User: The target is a DUF6941 family protein from Solirubrobacterales: MNVDWVIPCRYVEVHDNLGSMIGAGIDTFWIPELPAPLQVMLAVRLSATGEELAPGIQHVLRTLVTDPHGEVVFEAQMEFEADAESSQAEWLNSMVMPTVVQFEASEAGTYQLEQSVDGNSQSIPLHVVEGAPE

The starting design is an 89-residue minibinder: ESLFLLLILTIVIDEDSGFFVIKLKLDLFFVTSDGDEVDVDIPLDLEKLEDGDEEEIEEELENGKYKVVVKVLKKGNQVTIIVDVFKLN

The two are predicted to dock like this:
Amino acid sequence: MNVDWVIPCRYVEVHDNLGSMIGAGIDTFWIPELPAPLQVMLAVRLSATGEELAPGIQHVLRTLVTDPHGEVVFEAQMEFEADAESSQAEWLNSMVMPTVVQFEASEAGTYQLEQSVDGNSQSIPLHVVEGAPE
Amino acid sequence: ESLFLLLILTIVIDEDSGFFVIKLKLDLFFVTSDGDEVDVDIPLDLEKLEDGDEEEIEEELENGKYKVVVKVLKKGNQVTIIVDVFKLN
């Protein structure tokens, strides 16, 4: 199973496996005073062949956030089994998954958010700036 | 009490196309500014959910320092899992 993309957004919702995204590509967060909660909305697309989705196969989805020093501040892990309605074992099947993550940001700098599934990953930077935009 | 950490996931559990989740277990790990390392296991039974069902599970952690509230909302073929972690006085 693969992570096709991780897109940070100001807002995301999913209907019929299609994402509607506002402010897609946001990468800079202005926080008046630290430490404070930082909320990030993500549009995530996962894909797999019918063979990868056979019942009984365990998948591991992991969201990891590291601070500017590389220390883990947030980790969520979902272990799951999946299936597909496709009749073709080699066809690529997808899910668009809206995700919201909030963690405590203790300092300004560049955080990294890594989304992985079955050892395949995408990583995005989150630039945290203390103060107000001028 | 204040909301310290949040996770929201919306997954597909029954699908005419694409792929869908049939079983899951959610584990959460976080580190606080107080230096606490907290690990939470959240087992879910997707087969027991009916459309419009809302289930809420509450658990206290670290001798009452944190409260975890898990809400599971089913709407059609989608399940939204909301994990709120509150810091208690």

How does it sit?

Expert: All structures and binding effects here are computed predictions, not measurements. The binder's first strand pairs backbone to backbone with the target's P98, V100 and Q102, and its second with the target's E75, Q77, E79, E81 and D83. Its hydrophobic side chains cover the target's F74, A76, M78, F80, M95 and M97.

User: The first step changes the binder's V to I at position 12 and K to W at position 25. What happens?

Expert: Predicted binding is essentially unchanged. The first strand slides along its partner, taking residue 12 from the target's M95 to P98. W25 keeps the backbone hydrogen bond to the target's E79, which needs no particular side chain. The starting design remains the best design so far.

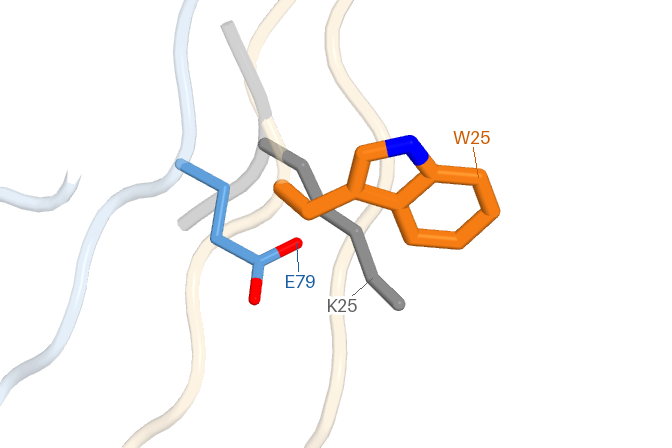
K to W at position 25 near the target's E79, with the old side chain gray, the new one orange and target residues blue. Dashes in these pictures mark polar contacts in a single prediction; only those that persist from model to model count as bonds in the text.

User: What about L to I at position 9, F to M at position 30 and S to G at position 33?

Expert: These are predicted to be tolerated, but are not kept. I9 still touches the target's M97, though not T99, and residue 30 stays peripheral. G33 loses the hydrogen bonds to the target's E104, which therefore seem dispensable.

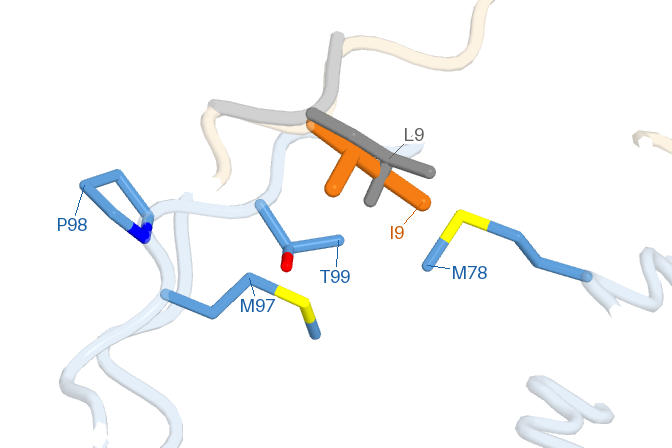
L to I at position 9, with the target's M78, M97, P98 and T99.

User: And L to M at position 5 with F to S at position 19?

Expert: The pair is predicted to be neutral and is not adopted. M5 covers the target's F74 as leucine does. S19 gives up the ring's broad packing against the target's M1, L46, L53 and N93 to M95. The binder's F20 picks up L53, possibly compensating.

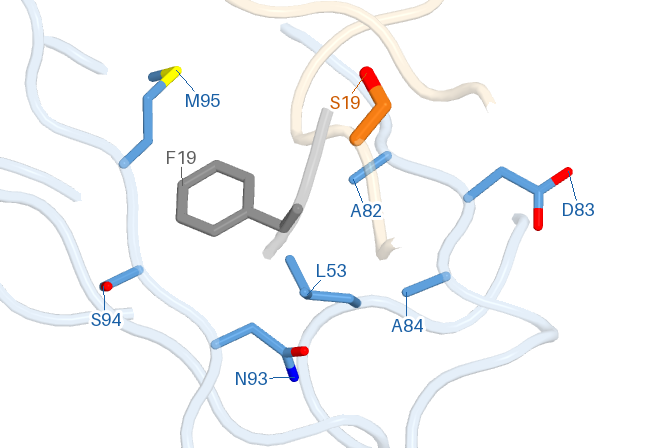
F to S at position 19, with target residues including L53, N93 and M95.

User: How does F to L at position 4 fare with F to L at position 30?

Expert: Predicted binding stays about level, so nothing carries forward. L4 only grazes the target's E104, where the ring rests, and L30 loses a faint touch on the target's V73. Neither ring appears essential.

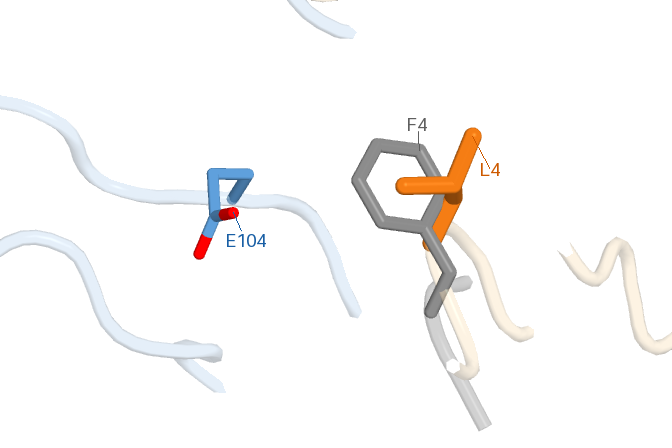
F to L at position 4, beside the target's E104.

User: What follows from L to T at position 9, D to L at position 27 and Q to I at position 78?

Expert: Together they are predicted to diminish binding and are dropped. T9 trades packing on the target's M97 for M78 and a hydrogen bond to T99. L27 removes a like charge near the target's E79, while the binder's I78 loses a marginal contact with the target's V14. No single cause stands out.

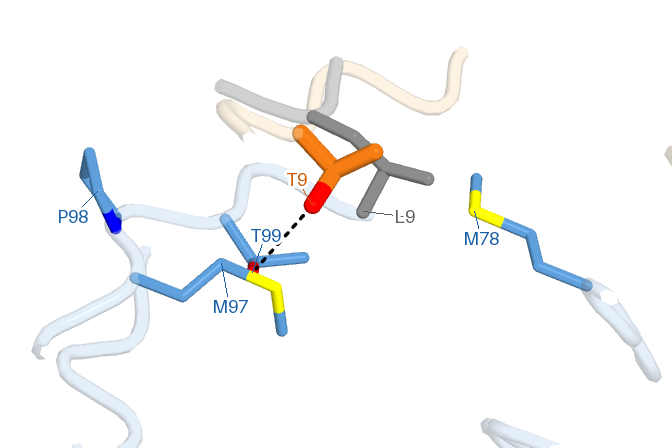
L to T at position 9, with the target's M78, M97, P98 and T99.

User: And L to K at position 5 with G to K at position 18?

Expert: This step is predicted to be deleterious and is discarded. K5 leaves the target's F74, and K18 settles against the target's N93. Lost hydrophobic cover or the replacement of a flexible loop glycine could be responsible.

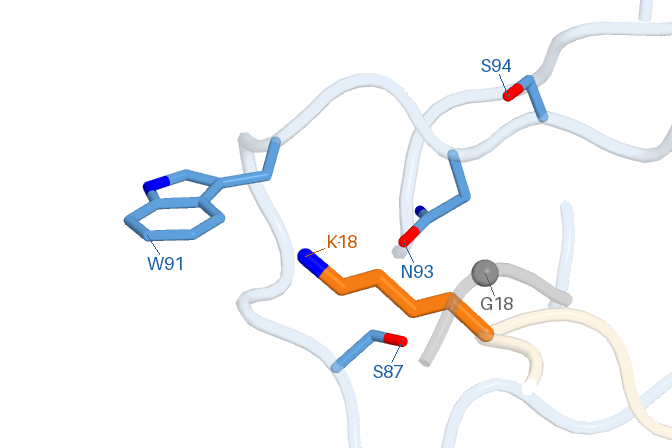
G to K at position 18, near the target's S87, W91, N93 and S94.

User: Suppose L to T at position 9 comes with D to K at position 16?

Expert: Predicted binding is unchanged, and the starting design stays. T9 exchanges hydrophobic packing for a hydrogen bond to the target's T99, and residue 16 still just brushes the target's E85. This suggests that the earlier loss with T9 involves position 27 or 78.

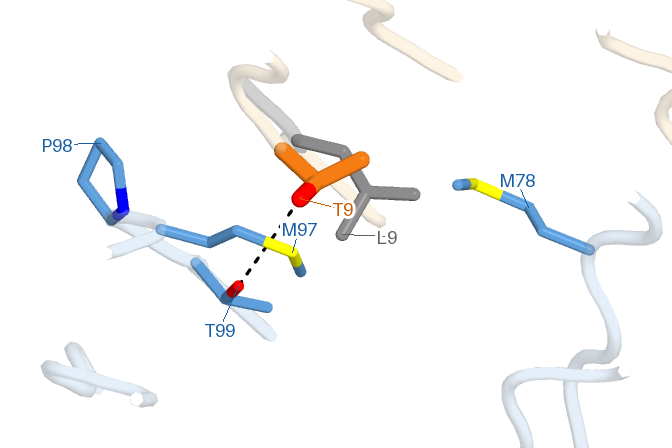
L to T at position 9, among the target's M78, M97, P98 and T99.

User: What about D to V at position 16, F to S at position 29 and F to Q at position 30?

Expert: Predicted binding is reduced, so these are left behind. S29 loses both the packing and the backbone bond with the target's E75, although Q30 takes over contact with the target's V72. V16 remains marginal. The end of the second strand may be loosening.

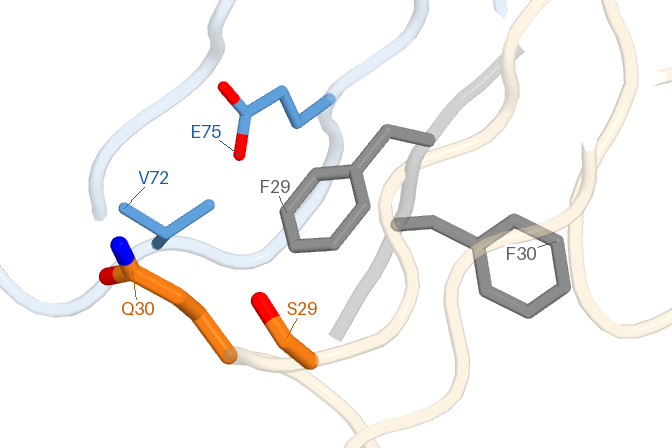
F to S at position 29 and F to Q at position 30 by the target's V72 and E75, with the old binder overlaid on the new pose.

User: And I to M at position 8 with D to N at position 16?

Expert: These are predicted to boost binding, giving a new best design so far. M8 keeps the backbone bond and packing with the target's V100, and N16 stays at the fringe of the target's E85. The contacts don't explain the gain, though flexible methionine may fit better, or losing a negative charge may help.

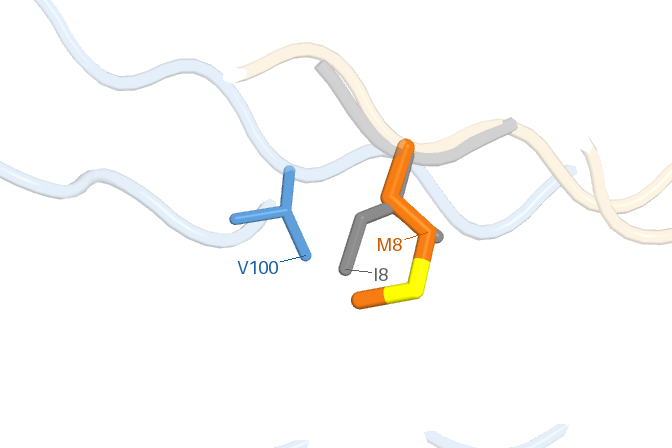
I to M at position 8, against the target's V100.

User: From there, what do F to Y at position 20 and F to H at position 29 do?

Expert: They are predicted to be neutral and are not retained. Y20 preserves the ring's contacts with the target's D83 and A84. H29 stops packing against the target's E75 but holds the backbone bond, which may matter more.

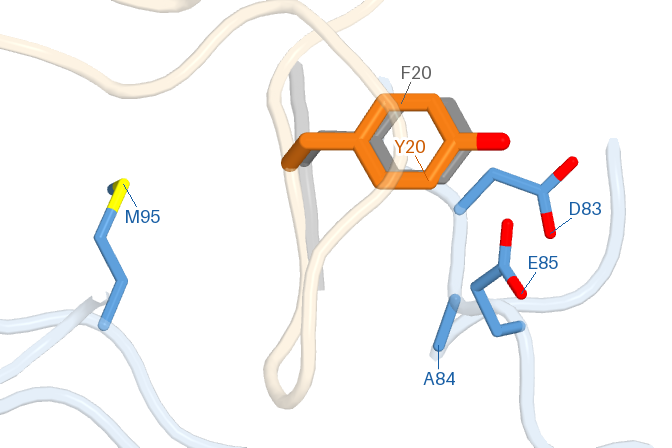
F to Y at position 20, with the target's D83, A84, E85 and M95.

User: How about L to F at position 6 and V to E at position 12?

Expert: The combination is predicted to be damaging and is set aside. Both keep their target partners, Q102 and M95 respectively. Charged E12 plausibly suits that methionine poorly, but the bulkier F6 could also contribute.

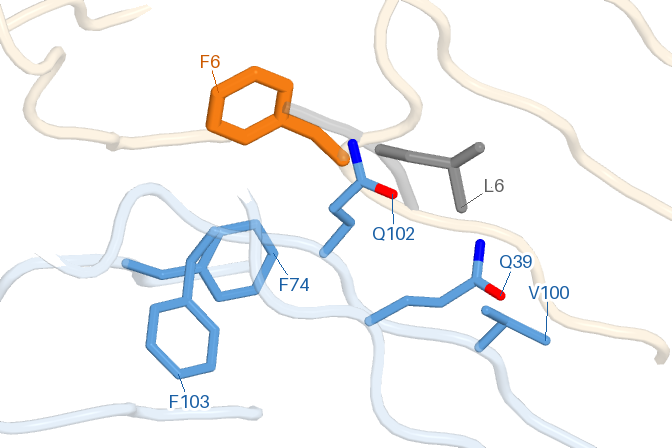
L to F at position 6, with target residues including F74, V100 and Q102.

User: And L to K at position 5, L to V at position 6 and V to I at position 21?

Expert: This trio is predicted to be advantageous and becomes the best design so far. K5 swaps packing on the target's F74 and F103 for a hydrogen bond to its V73 backbone. V6 stays paired with the target's Q102. The larger I21 reaches beyond the target's F80 to M78 and M95, probably filling that hydrophobic patch better. Credit cannot be separated, but K5 is evidently acceptable in this setting.

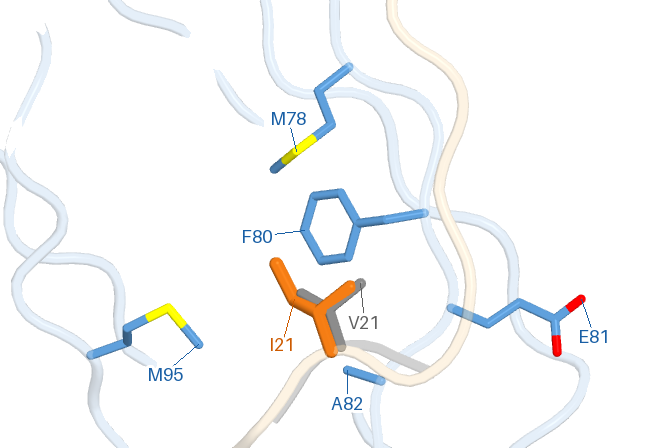
V to I at position 21, with target residues including M78, F80 and M95.

User: What happens with L to E at position 24 and K to M at position 25?

Expert: Predicted binding is reduced, and both are rejected. The binder shifts, residue 24 leaves the target's M78 and F80, and residue 25 loses its backbone bond to the target's E79. Glutamate probably cannot replace leucine on so nonpolar a surface, though M25 may share the blame.

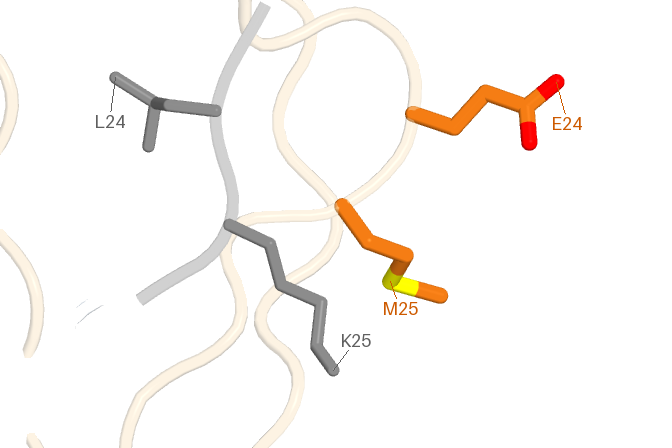
L to E at position 24 and K to M at position 25, with the old binder overlaid on the new pose and no target residue near enough to draw.

User: And M to L at position 8, E to N at position 15 and F to M at position 29?

Expert: They are predicted to diminish binding and are not kept. The pose moves, carrying residue 8 from the target's V100 to Q102. N15 leaves the target's E85, and M29 keeps the target's E75 while trading Q77 for V72. A similar slide is neutral in the first step, so it may not explain the loss alone.

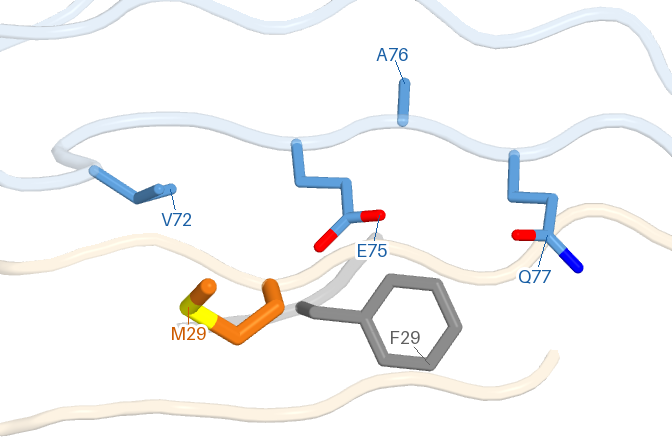
F to M at position 29, with the target's V72, E75, A76 and Q77.

User: What about V to I at position 6 and L to V at position 7?

Expert: These are predicted to be strongly deleterious and are discarded. I6 keeps its backbone bond to the target's Q102 but loses the packing. Shorter V7 touches the target's F74 without reaching A76, and the binder's I11 and I21 lose the target's M97 and M78 respectively. The hydrophobic layer appears to loosen broadly.

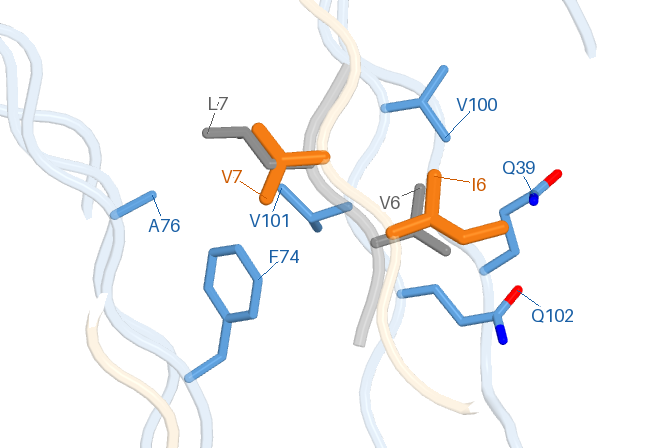
V to I at position 6 and L to V at position 7, with target residues including F74, A76 and Q102.

User: And F to L at position 20 with K to M at position 25?

Expert: The pair is predicted to be damaging, so the best design so far stands. Both backbone bonds survive, but L20 loses the target's A84, and the pose shifts, separating the binder's V6 from the target's Q102. Both steps containing M25 shift the pose, though neither isolates it.

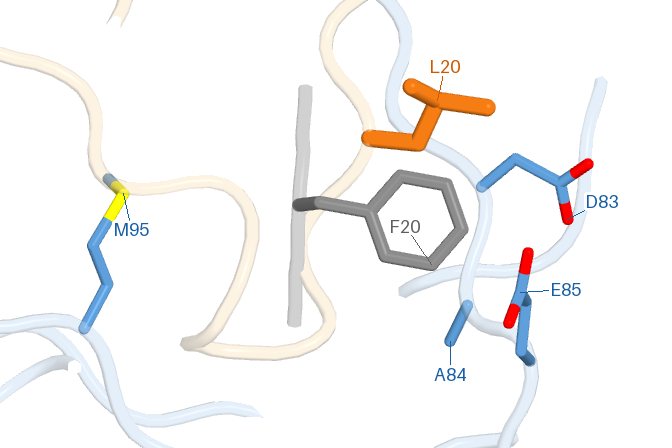
F to L at position 20, with the target's D83, A84, E85 and M95.

User: Which design is best overall?

Expert: The one carrying K5, V6, M8, N16 and I21 has a confidently modelled interface and improved predicted binding over the start: ESLFKVLMLTIVIDENSGFFIIKLKLDLFFVTSDGDEVDVDIPLDLEKLEDGDEEEIEEELENGKYKVVVKVLKKGNQVTIIVDVFKLN

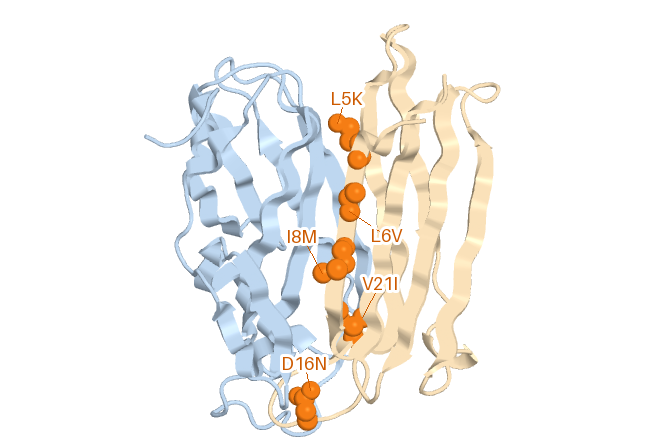
The final complex, with the target pale blue, the binder pale orange and side chains that differ from the start as orange spheres.

User: What does this target want from a binder?

Expert: The predictions favor two binder strands paired along the target's E75 to D83 and P98 to Q102, with nonpolar side chains covering the surface between them. That means leucine at binder position 7 for the target's F74 and A76, isoleucine at 21 and leucine at 24 for its M78 and F80, and hydrophobic residues at 11 and 12 for its M97 and M95. The favored design also has valine at 6, methionine at 8, an aromatic ring at 20 and a residue at 29 that preserves backbone pairing. Binder positions 4, 9, 19, 30 and 33 look more forgiving.

The predictions argue against glutamate at 12 or 24, a shorter side chain at 7, serine at 29 and methionine at 25, though each comes with other mutations and remains a suspect rather than an established cause.